# Fitting a minibinder to a PIN domain

How can a small protein cover a greasy surface with arginines along its edge? Hydrophobic side chains favor burial, while charged groups need water or a polar partner. This site, on a predicted nucleic acid-binding PIN domain protein from Chromatiaceae, posed both demands to a 65-residue minibinder. All structures and binding effects here were computed, so experiments might show otherwise.

Target sequence: MRLVTNASPLIFLAKIELLPMLRSCFLQVLAPPAVVAETRLDLPGFIECREISEIGHAFVRGAIGTLHRGEVEAIVLAREQGIDLVAIDDKAARSRASQMGLRPIGTLGLIVLAHRLGHLDASTAMTKVDELVDIHGLYLSSHVRRQIRSQLGGSFTGTVKR

Starting binder: SMMTKEEIIKELLALLEKFKNGDEAVKPRIEELLGMINAHPDFTDSEKRMYNLKAMEIDMPGLFQ

Predicted starting complex, target first:
């Protein structure tokens, strides 16, 4: 299973020190140059910077103004590489990815996936989710937040209240 | 007794379809089958990732929207 990622998931995972979990979850992680530049991070070497085609760049130039360049480049890279899973947090960009036949997943979905695969324990996962929402301003509906707590076993919430 | 890989996949896909159609009572069994997949020697790491992701798209669609 391979992943193409936008800048926001990389920035958020870096802020909470979970970038290495992407190596455990995916055989390959790619990002286009505009995404890598946008992060302003020294990314781990397993995150492969991959250029899109000249035709892809022409598509990006025509689509800028509806989405950010990094988002459009990530979508184009995924389509050119035959990778259907894309890490994107922005709602409009997720909608565009879905319309183009891709499978968008947010930063929090990557954390839940890492937990389901046994790479991240429930207590750590829930702490990091709460940090992203409460400290780093990642938007999350109360409904989805409750689903994440239920998926992680709810023990974190029960422990805190006792 | 241990279920075969094929038995686990067949039951998981059938229960995911039921969950998608509104039968939320099957969720504990889905979770049990995913646990079996994660521990089963006949599943590759790629297959474990695929089935966990497939299940998440159905039982936690808010993470993908």

Initially, the binder's third helix laid M56 against target G109, V112, L113 and R116, and paired E57 with target R103. Helix 2 reached the backbone of target R116 through N38, while the tail loop set L63 among hydrophobic side chains. Each round made replacements in the baseline, the best design so far.

## Round 1: I37V + N52H

I37V + N52H was predicted to improve binding and became the baseline. On helix 3, N52 had rested against target L117; histidine kept that contact while packing against and hydrogen bonding to target R116. Position 37 made no steady contact either way, so H52 seemed the likelier contributor, though it was not tested alone.

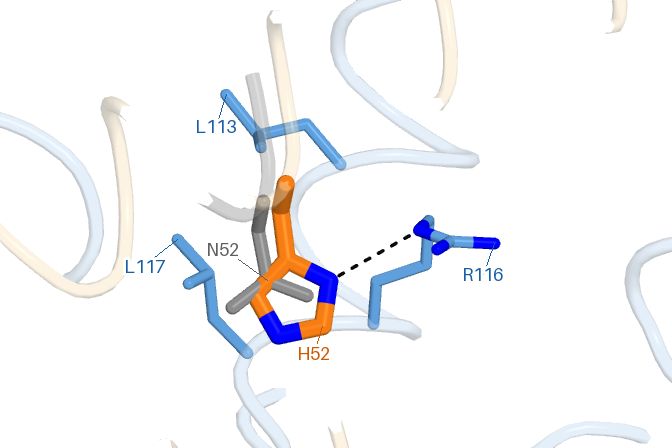
N52H near target L113, R116 and L117, with the old side chain gray, the new one orange and target residues blue. These views use one predicted model apiece and draw its polar contacts as dashes; a bond that most other predictions lack is treated as absent in the text.

## Round 2: R49F + L63Q

This pair ranked worse. On helix 3, F49 reached more hydrophobic residues but lost arginine's hydrogen bond to the target C25 backbone. Q63 gained hydrogen bonds to the target backbone while leaving target V112 and I148, plausibly a poor trade in a greasy spot.

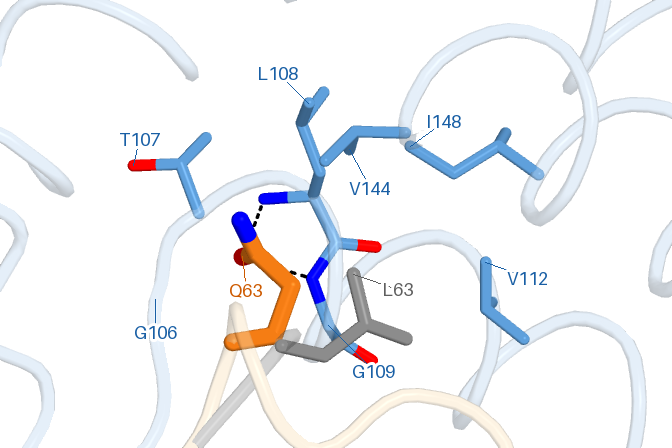
L63Q beside target L108, G109, V112 and I148.

## Round 3: E31P + R49H + M50I

Together, these replacements were computed to be unfavorable. Proline removed the salt bridge from E31 to target R116 and may have strained helix 2; binder H52 also lost its hydrogen bond to that arginine. H49 still bonded to the target C25 backbone, and position 50 remained peripheral.

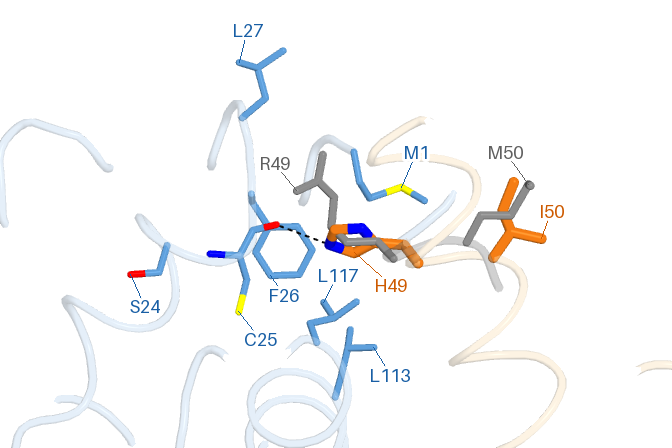
R49H and M50I near target M1, C25, F26 and L117.

## Round 4: M50D + D59N

Binding was predicted to suffer with these helix 3 replacements. D50 gained a salt bridge to target R103, and N59 kept the hydrogen bond to target Q151 while adding a backbone bond to target Q147. These apparent gains left the result unexplained.

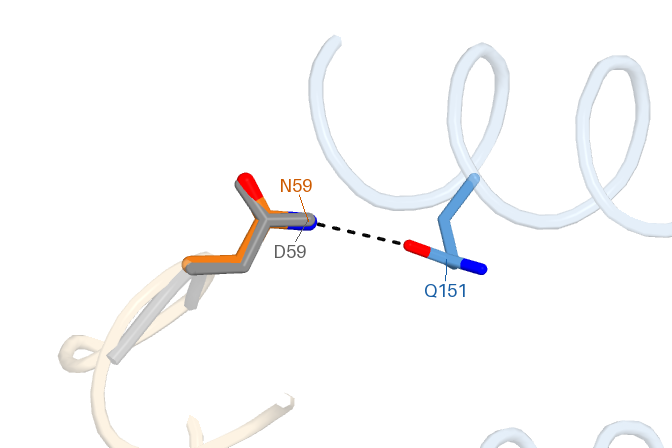
D59N beside target Q151.

## Round 5: S46E + M50Y + E57I

The trio ranked below the baseline. E46 preserved serine's hydrogen bond to the target M1 backbone, and Y50 only grazed that residue. I57 exchanged the salt bridge with target R103 for packing, possibly leaving that charge less well satisfied.

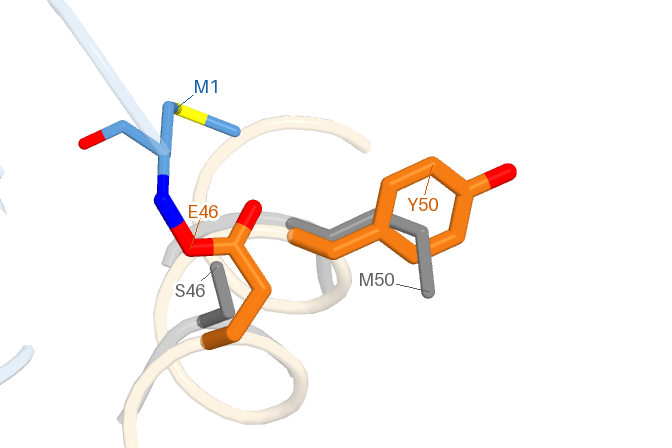
S46E and M50Y around target M1.

## Round 6: E31L + R49H + F64Y

This combination was predicted to impair binding severely. Target R116 lost both its salt bridge to binder E31 and its hydrogen bond to binder H52. In the tail, Y64 only brushed target I105, where phenylalanine had packed. H49 retained the bond to target C25, so the losses elsewhere seemed likelier causes.

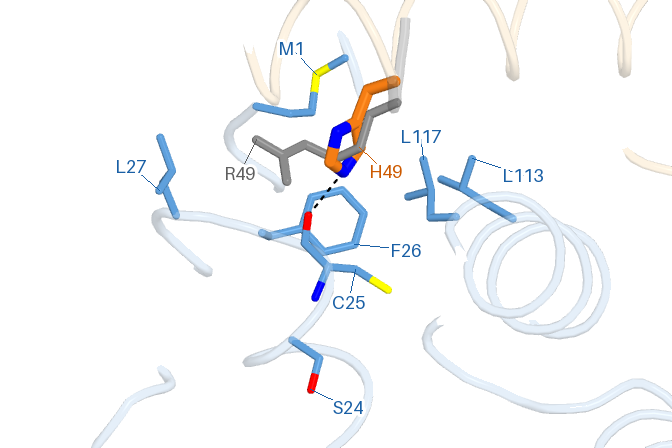
R49H among target M1, C25, F26 and L117.

## Round 7: R49M + H52W + D59S

The computed effect was unfavorable. M49 and W52 packed against the target but gave up hydrogen bonds to its C25 and R116, respectively. S59 traded the bond to target Q151 for a backbone bond to target Q147. Hydrophobic contact apparently did not repay the losses.

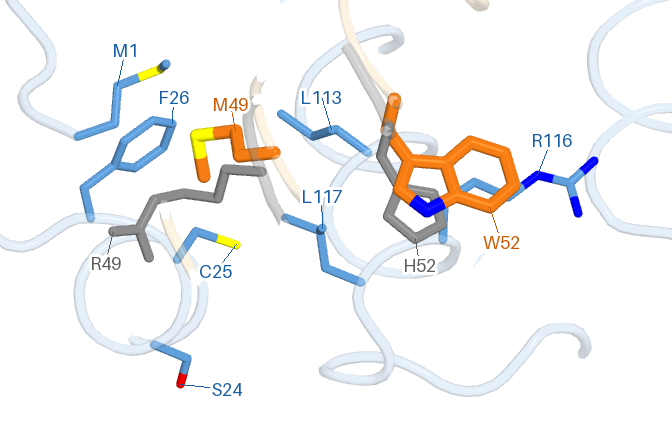
R49M and H52W near target M1, C25, R116 and L117.

## Round 8: N38S + S46M

N38S + S46M ranked far worse. Hydrogen bonds to the target backbone vanished at R116 and M1. Serine was probably too short to reach from position 38, and methionine at 46 lacked a suitable polar group.

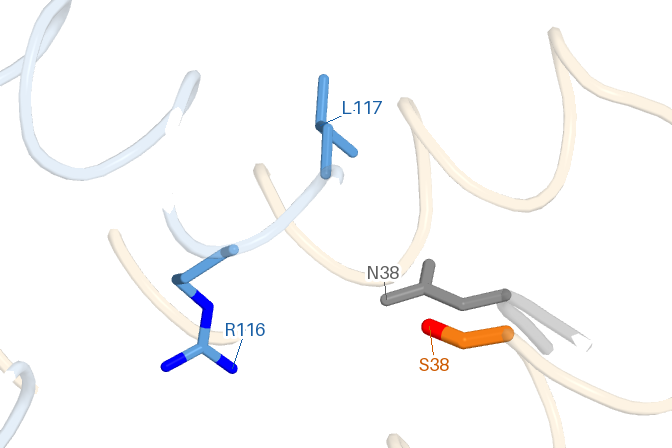
N38S near target R116 and L117.

## Round 9: E31D + H52E

These replacements were computed to be strongly unfavorable. E52 formed a salt bridge with target R116, as did binder D59, but the shorter D31 lost its own, and binder N38 let go of that arginine's backbone. The placement of partners seemed to matter more than nearby negative charge.

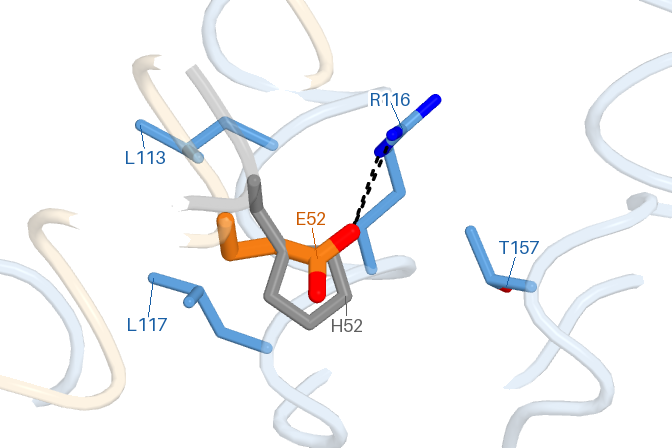
H52E beside target R116 and L117.

## Round 10: A39S + M50K + A55F

This set ranked better and was carried forward. On helix 3, A55 had scarcely reached target R116, whereas phenylalanine packed against it, a sensible pairing of an aromatic ring with arginine. Neither S39 nor K50 held a steady contact, which suggested, without isolating, a benefit from F55.

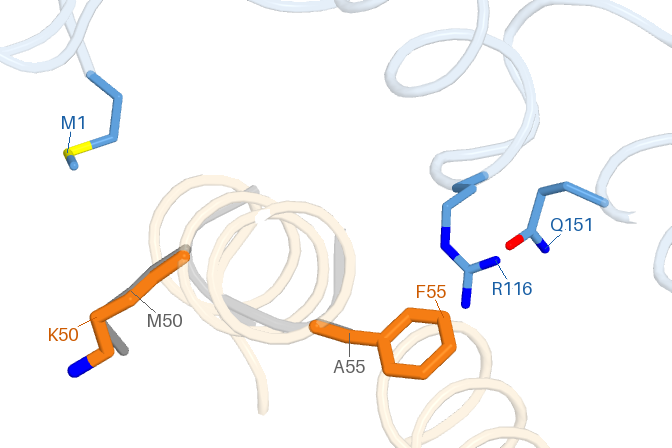
A55F and M50K with target M1, R116 and Q151.

## Round 11: E31D + N38D

A large loss of binding was predicted for this helix 2 pair. E31 had engaged target R116 and Q151, and N38 the target R116 backbone; neither aspartate kept a steady contact. D31 probably lacked reach, while D38 lacked asparagine's hydrogen bond donor.

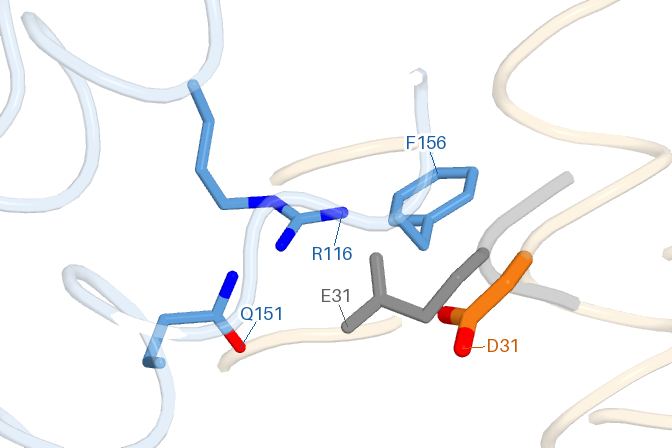
E31D near target R116, Q151 and F156.

## Round 12: H52D + L53V

The design ranked far worse with these replacements. H52 had contacted target R116 and L117, and L53 had leaned on target L113. The variant could not be placed reliably on the target, so any explanation from its smaller side chains remained a guess.

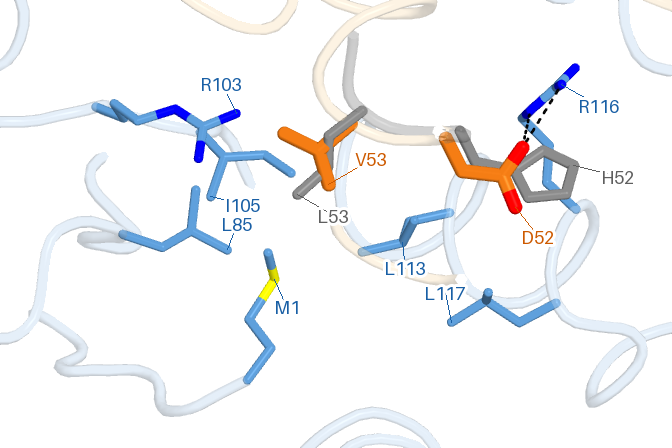
H52D and L53V with target L113, R116 and L117.

## Round 13: R49H + L53W

R49H + L53W was predicted to impair binding. W53 extended beyond target L113 to target L85, R103 and I105, while H49 added target F26 and L113. The broader contacts offered no clear reason for the decline.

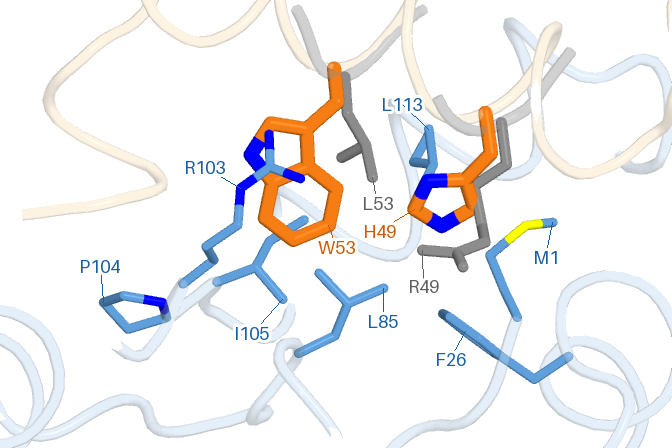
R49H and L53W among target F26, L85, R103, I105 and L113.

## Round 14: L34M + L63R

The pair was computed to be highly unfavorable. R63 lost leucine's packing with target L108, V112 and I148 and its backbone bond to target G106, and brought positive charge close to target R94. Both lost burial and repulsion probably hurt. M34 remained marginal, though binder E31 and H52 also lost their polar links to target R116.

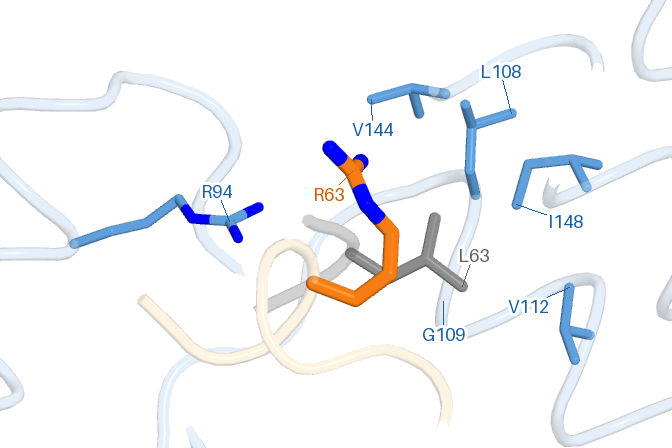
L63R near target R94, L108, V112 and I148.

## Round 15: S46D + R49V

Predicted binding improved, making this the new baseline. S46 had by now only skimmed target M1, whereas D46 hydrogen bonded to its backbone. V49 kept arginine's packing against target M1 and L117 with a compact, uncharged side chain, and binder L53 regained target L85. Either replacement could have helped.

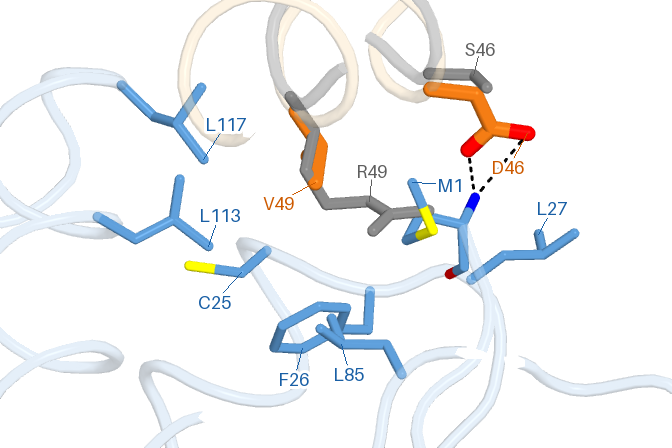
S46D and R49V near target M1, L85 and L117.

## Round 16: V49I + L53R

These replacements ranked worse. I49 added contact with target F26, but R53 abandoned target L85 and L113 for hydrogen bonds to the backbone of target R103 and P104. That brought like charges together, perhaps outweighing the new bonds.

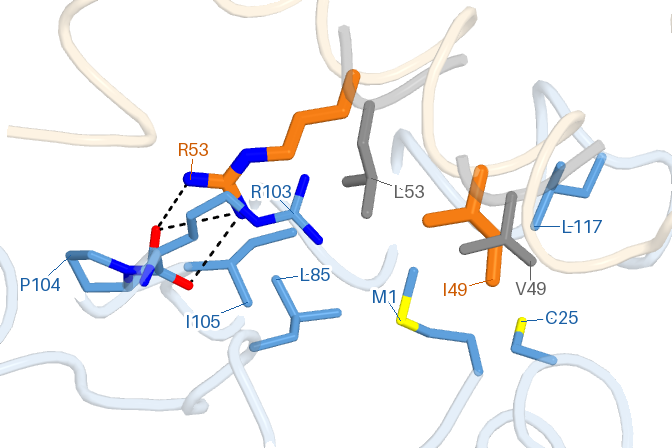
V49I and L53R with target M1, L85, R103 and P104.

## Round 17: K50L + M56A

K50L + M56A was computed to be unfavorable. L50 stayed at the fringe, while A56 lost all of methionine's packing against target G109, V112, L113 and R116. A gap in the middle of the interface was the likely cost.

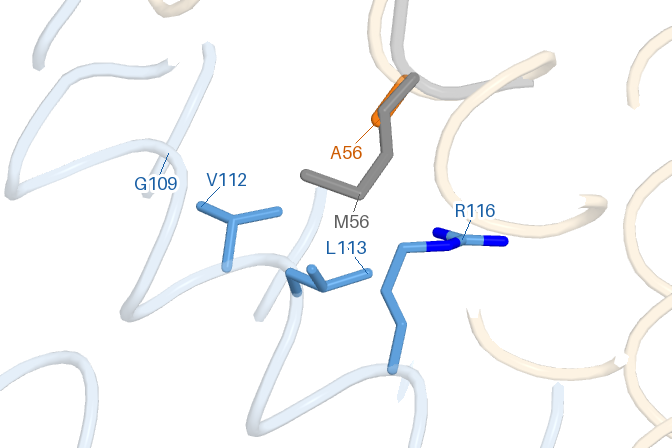
M56A opposite target G109, V112, L113 and R116.

## The resulting design

The best design came from round 15 and ranked far better than the start, with a confidently predicted interface. It carried I37V + A39S + S46D + R49V + M50K + N52H + A55F.

Final binder: SMMTKEEIIKELLALLEKFKNGDEAVKPRIEELLGMVNSHPDFTDDEKVKYHLKFMEIDMPGLFQ

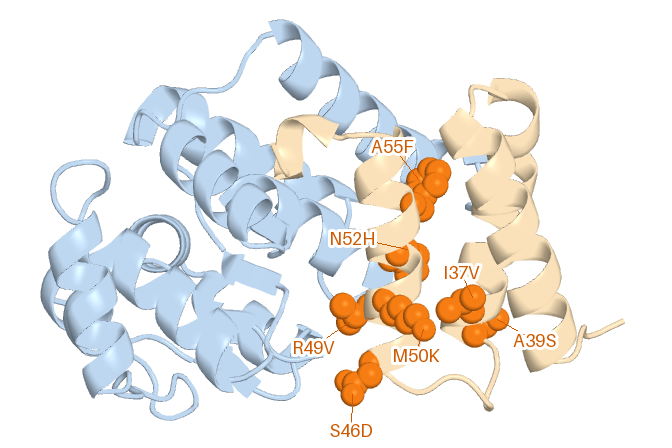
The whole final complex, with the target pale blue, the binder pale orange and side chains that differ from the start as orange spheres.

## What this target wants from a binder

The predictions favored a hydrophobic center: methionine at binder position 56 and leucine at 63 against the target helix spanning L108 to L117, with leucine at 53, compact valine at 49 and phenylalanine at 64 covering nearby nonpolar residues.

Around target R116, they favored complementary binder partners: a long acid at 31, a hydrogen bond donor at 38, histidine at 52 and an aromatic ring at 55. At the edges, the preferred design paired D46 with the target M1 backbone, E57 with target R103 and D59 with target Q151.

Because replacements always came in groups, each preference was an inference. Still, the predictions argued against shortening binder residues 31, 38 or 56, putting polar side chains at 63, or placing arginine near target R94 or R103. Extra bulk or a new salt bridge was no assurance of better predicted binding, and the designs that advanced added contacts while keeping the central packing intact.